Reading the interface of a minibinder to an archaeal PIN domain protein

The target is a PIN domain-containing protein from Archaea, possibly a single domain of it. The site is mostly helical, with an acidic patch beside aromatic, aliphatic and polar side chains.

Target sequence: MGMVMSSQAYIIDPTVLLLYFIGNEDAKTVVENIIEEHAYGYILEPMLVELFQKMVEYFGYTVASSRLEAIKNSNIRLINVDFELIRDAGRIKASNPSMPMVYAYMIALAKKFNATIVTADTRFRVSNINIKIEYINIE

Starting minibinder, 64 residues: MTRKEAKKILLKVHLGGQPKSLSEVFKKTYKKYEEQGLDTPENRKQLREVAREVLGEELFKDDD

All structures and outcomes here are computed, and no effect on binding has been checked by experiment.

At the start, the binder's first helix sets Lys4, Lys8 and Lys12 against the target's Glu36 and Glu37, and Leu11 and Leu15 against a largely nonpolar surface. The following loop and the third and fourth helices add contacts. Mutations are always in the binder, and each candidate is built from and compared with the current lead, initially the starting design.

Q: What happens with Leu15→Phe + Glu58→Gln?

A: The candidate ranks far lower. In the lead, Leu15 nestles among the target's Tyr20, Phe21, Arg67 and Ala70, while Glu58, in the fourth helix, meets the target's Tyr61 and Ser65. A rigid ring may crowd the leucine's space, but the candidate cannot be placed reliably on the target, and either mutation could be responsible.

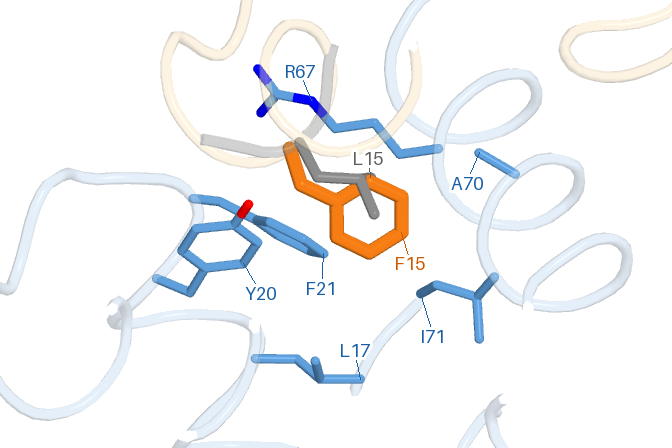
Leu15→Phe, overlaid on the lead's pose near Tyr20, Phe21, Arg67 and Ala70, with the old side chain gray, the new one orange and target residues blue. These views use one predicted model apiece and draw its polar contacts as dashes; some don't hold up in repeat predictions, and the text doesn't count them.

Q: How does Lys8→Gln + Leu59→Ile fare?

A: It underperforms badly in silico. Lys8 lies along the target's Ile35, Glu36 and Glu37, forming a salt bridge with the last, and Leu59 of the fourth helix rests on the target's Ser66. No dependable complex emerges. The lost charge or isoleucine's branching near the backbone might be to blame.

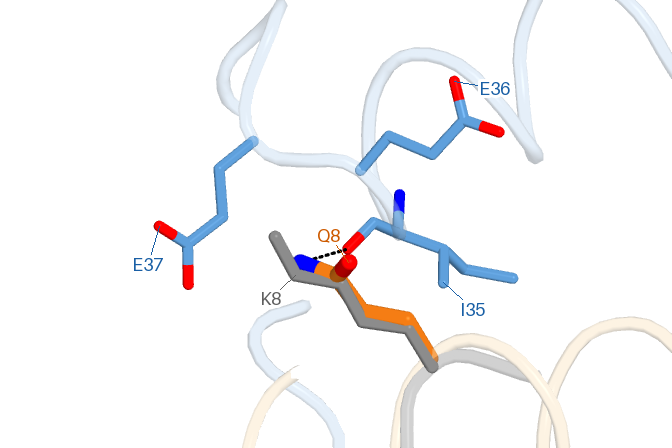
Lys8→Gln beside the target's Ile35, Glu36 and Glu37.

Q: What about His14→Asn?

A: This is expected to hurt greatly. From the first helix, His14 hydrogen-bonds to the target's Ser66 and leans against Ser66 and Arg67, with its backbone also bonding to Arg67. Asparagine is polar too, but it may lack the ring's reach and surface. The candidate's placement is uncertain.

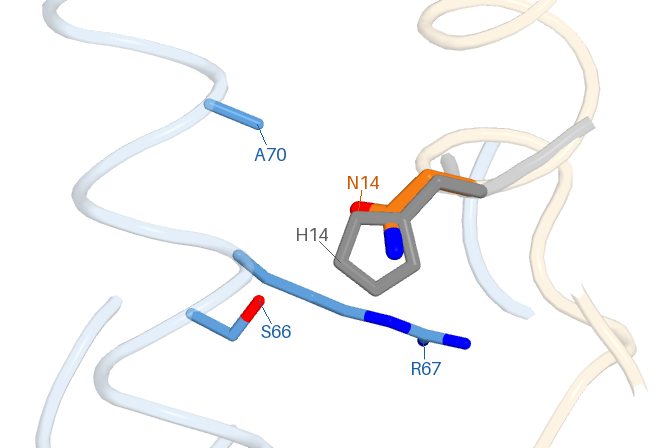
His14→Asn with the target's Ser66, Arg67 and Ala70.

Q: Where does Leu11→Phe land?

A: It ranks lower than the current lead. Leu11 fits between the target's Ile35, Ala70 and Ser74. Phenylalanine is still hydrophobic, so size or shape is the likelier problem, though there is no trustworthy pose to confirm it.

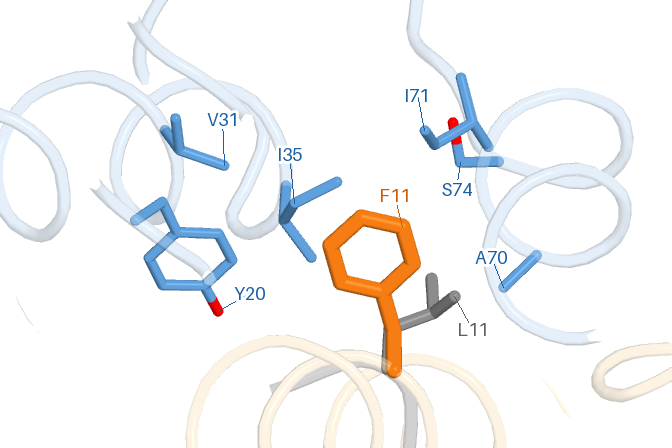
Leu11→Phe among the target's Ile35, Ala70, Ile71 and Ser74.

Q: What does Lys8→Tyr do?

A: It is computed to be strongly unfavorable. Tyrosine offers a broad surface but no positive charge to pair with the target's Glu37. That loss plausibly contributes, although where the ring would sit is unresolved.

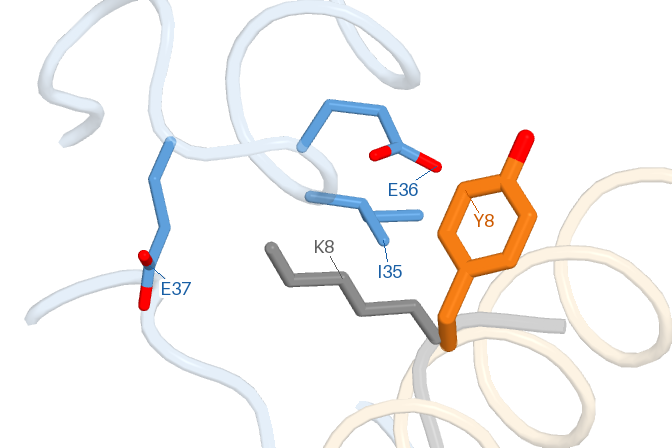
Lys8→Tyr, overlaid on the lead's pose, by the target's Ile35, Glu36 and Glu37.

Q: And Lys8→Leu + Glu58→Asp?

A: The pair ranks much lower and has no settled position on the target. Leucine cannot keep the salt bridge to the target's Glu37, and the shorter aspartate may fall short of the target's Tyr61 and Ser65. Their effects cannot be separated.

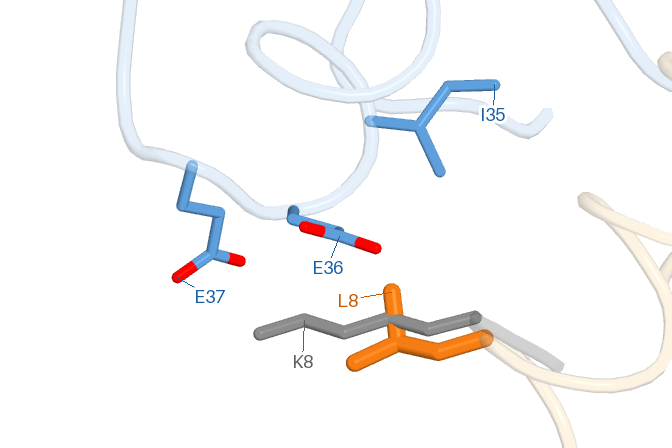
Lys8→Leu facing the target's Ile35, Glu36 and Glu37.

Q: How does Lys8→Leu + Val54→Ala compare?

A: It also underperforms by a wide margin in silico. Val54, in the third helix, touches the target's Ala70 and bonds through its backbone to the target's Asn73. Alanine could keep that bond but offers less nonpolar surface, and the charge at binder position 8 is gone again. The modelled complex is too uncertain to show which matters more.

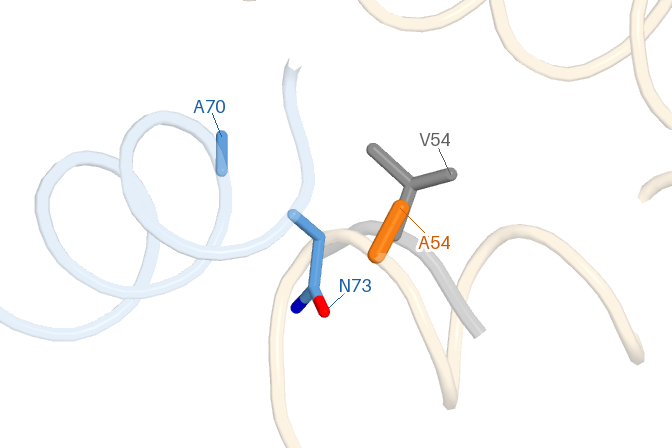
Val54→Ala near the target's Ala70 and Asn73.

Q: What follows from Lys7→Leu + Lys12→Asn?

A: Together they are expected to hurt substantially. Lys7 hydrogen-bonds to the backbone of the target's Asn73, while Lys12 lies against the target's Glu32 and Ile35 and pairs with Glu36. Leucine's side chain cannot donate the hydrogen bond and asparagine cannot form the salt bridge, which may explain why no convincing arrangement appears.

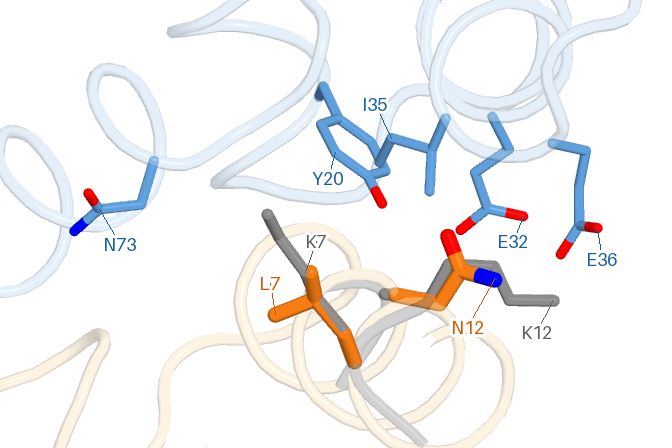
Lys7→Leu + Lys12→Asn, overlaid on the lead's pose, with the target's Glu32, Ile35, Glu36 and Asn73.

Q: What does Lys8→Gln do by itself?

A: It ranks lower. Glutamine still touches the target's Ile35 and now bonds to its backbone, but gives up Glu36 and the salt bridge to Glu37. Elsewhere, binder Lys4 gains packing against that Glu37, binder Gln18 bonds to the backbone of the target's Phe21, and binder Glu58 leaves the target's Tyr61. The gains apparently cannot replace the charge, a reading that fits every replacement of Lys8.

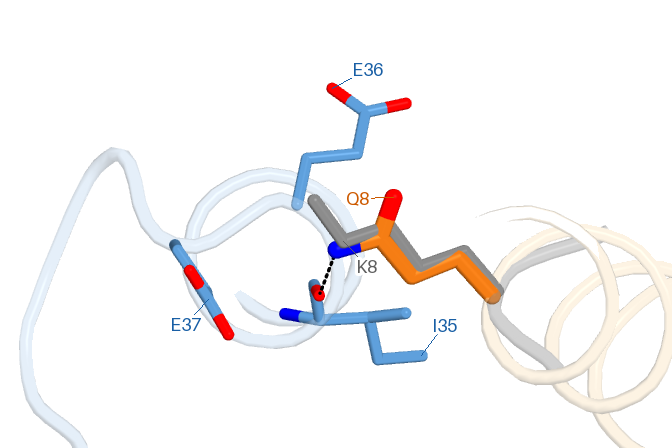
Lys8→Gln next to the target's Ile35, Glu36 and Glu37.

Q: How about Lys12→Glu + Gln18→Glu?

A: The combination is computed to be highly unfavorable. An acid replaces the lysine that faced the target's Glu32 and Glu36, so repulsion is likely. Gln18, in the loop, touches the target's Ile22, where a charge may also be costly. With no reliable pose, both ideas remain inferences.

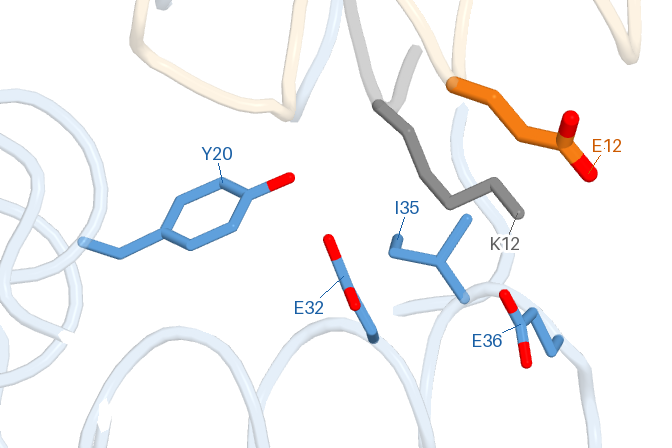
Lys12→Glu with the target's Tyr20, Glu32, Ile35 and Glu36.

Q: What happens with Lys20→Arg + Leu59→Met?

A: This candidate ranks higher and becomes the current lead, so both mutations carry forward. Met59 keeps leucine's contact with the target's Ser66 and also reaches Thr62, perhaps because it is longer and more flexible. Arg20, in the loop, only grazes the target's Val63, as lysine did. Meanwhile, binder Lys7 and Val54 lose their hydrogen bonds to the target's Asn73, and Val54 its packing against Ala70. The contacts leave the gain partly unexplained, and neither mutation can be credited alone.

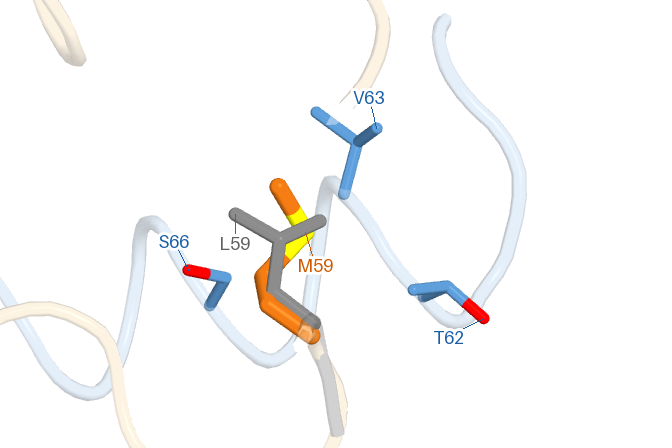
Leu59→Met by the target's Thr62, Val63 and Ser66.

Q: Where does Glu58→Arg land?

A: It ranks far below the new lead. Glu58 rests against the target's Tyr61 and Ser65 without a salt bridge. Arginine adds length and reverses the charge, but its placement is unclear and the old contacts offer no evident cause.

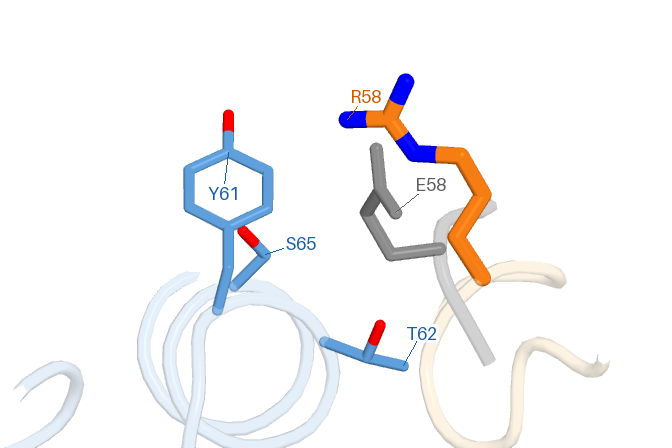
Glu58→Arg near the target's Tyr61, Thr62 and Ser65.

Q: How does Pro19→Met fare?

A: It outperforms the current lead by a wide margin in silico and is carried forward. Pro19, in the loop, had a backbone hydrogen bond to the target's Arg67, whereas Met19 merely brushes the target's Phe59 and Val63. Its neighbors, however, rearrange. The backbone of binder Gly17 now bonds to Arg67, and binder Gln18 leaves the target's Ile22 and bonds to the backbone of Phe21. Binder Leu15 trades the target's Phe21 for Ile71, and binder Glu58 loses the target's Tyr61. Proline restricts backbone shape, so its removal may let the loop settle better.

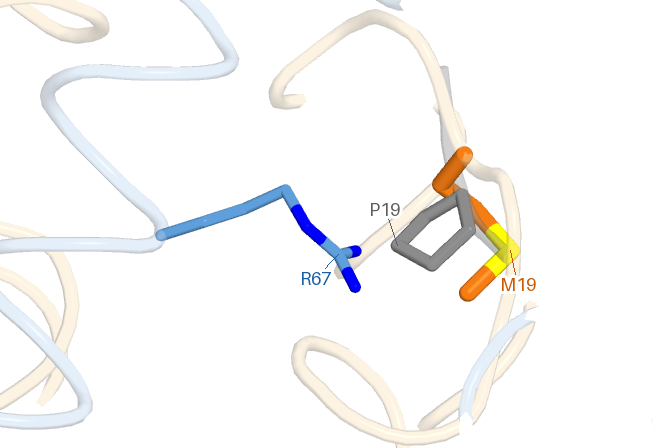
Pro19→Met with the target's Arg67.

Q: What comes of Gly16→Ala + Val54→Ala?

A: The two are expected to hurt severely. Gly16 ends the first helix and skims the target's Tyr20 and Phe21, while Val54 now shares a backbone-to-backbone hydrogen bond with the target's Ala70. An added methyl might hinder the turn into the loop, or trimming valine might loosen packing. No credible complex is available to decide.

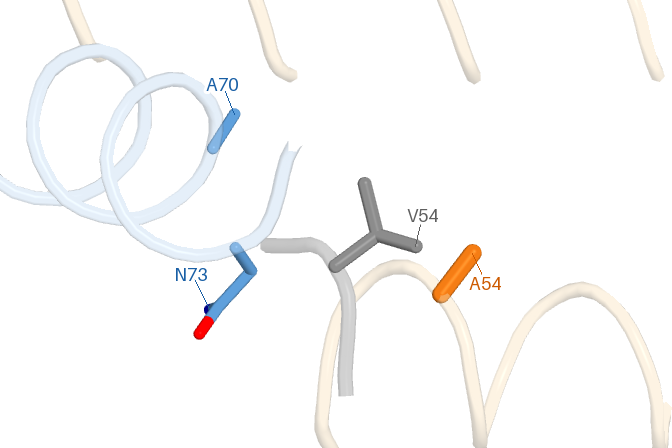
Val54→Ala, overlaid on the lead's pose, beside the target's Ala70 and Asn73.

Q: What does Gln18→Phe do?

A: It ranks much lower. Gln18 lies against the target's Phe21 and Tyr58, hydrogen-bonding to the Phe21 backbone and to Tyr58. Phenylalanine instead contacts the target's Ile22 and Phe59. Binder Lys7 regains its bond to the target's Asn73, and binder Val54 its packing against Ala70, yet glutamine's hydrogen bonds appear to be worth more, even in aromatic surroundings.

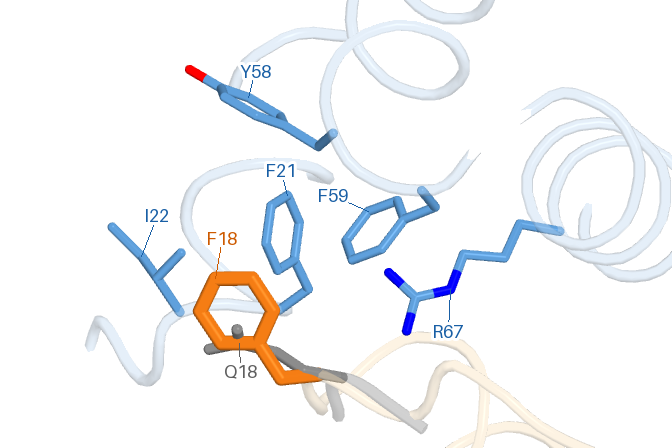
Gln18→Phe among the target's Phe21, Ile22, Tyr58 and Phe59.

Q: How does Leu11→Thr + Glu58→Tyr compare?

A: It is computed to be very unfavorable, with an ill-defined position on the target. Smaller, polar threonine probably fills the space by the target's Ile35, Ala70 and Ser74 less well than leucine. Tyrosine also adds bulk where Glu58 meets the target's Ser65, so the cause may be shared.

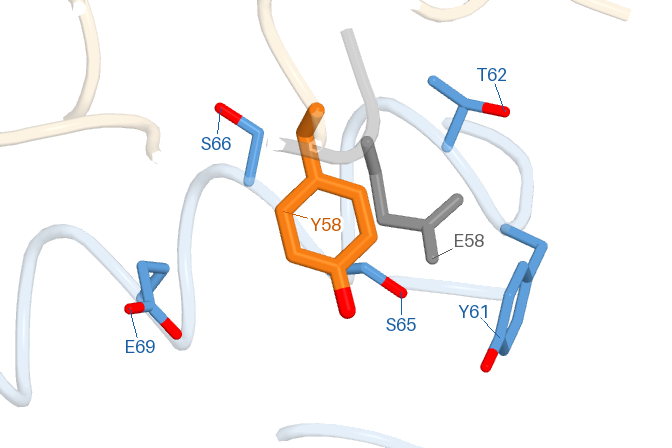
Glu58→Tyr with the target's Tyr61, Ser65, Ser66 and Glu69.

The best design overall carries Pro19→Met + Lys20→Arg + Leu59→Met. It ranks far higher than the start, and its interface is predicted with confidence.

Final sequence: MTRKEAKKILLKVHLGGQMRSLSEVFKKTYKKYEEQGLDTPENRKQLREVAREVLGEEMFKDDD

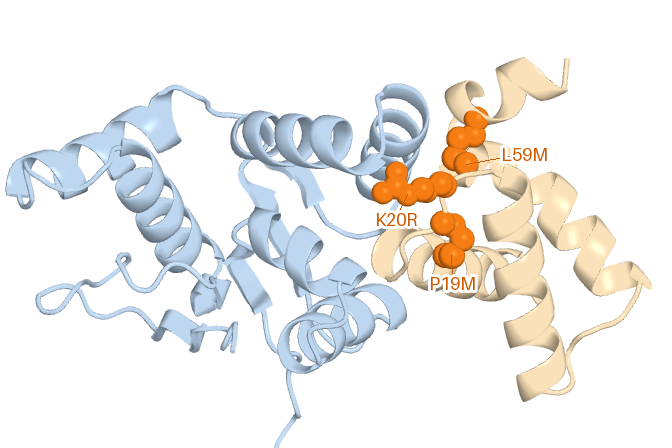
The whole final complex, with the target pale blue, the binder pale orange and the side chains that differ from the start as orange spheres.

What, then, does this target want? The predictions favor a first helix with positive charge for the target's Glu36 and Glu37, supplied by Lys4, Lys8 and Lys12, with the clearest evidence at Lys8. Alongside, they favor leucines at binder positions 11 and 15 for the surface around the target's Tyr20, Ile35, Ala70 and Ile71, and His14 for its Ser66 and Arg67.

In the binder's loop, they favor methionine over proline at 19 and a hydrogen-bonding glutamine at 18. In that setting Arg20 reaches the target's Tyr58 and Phe59, although it and Met59 are supported only as a pair. Binder Val54 and Glu58 stay in place, and no candidate that changes either ranks higher.

The predictions argue against removing the lysines at the acidic patch, shortening His14, placing arginine at binder position 58, or putting aromatic rings at binder positions 8, 11 and 18.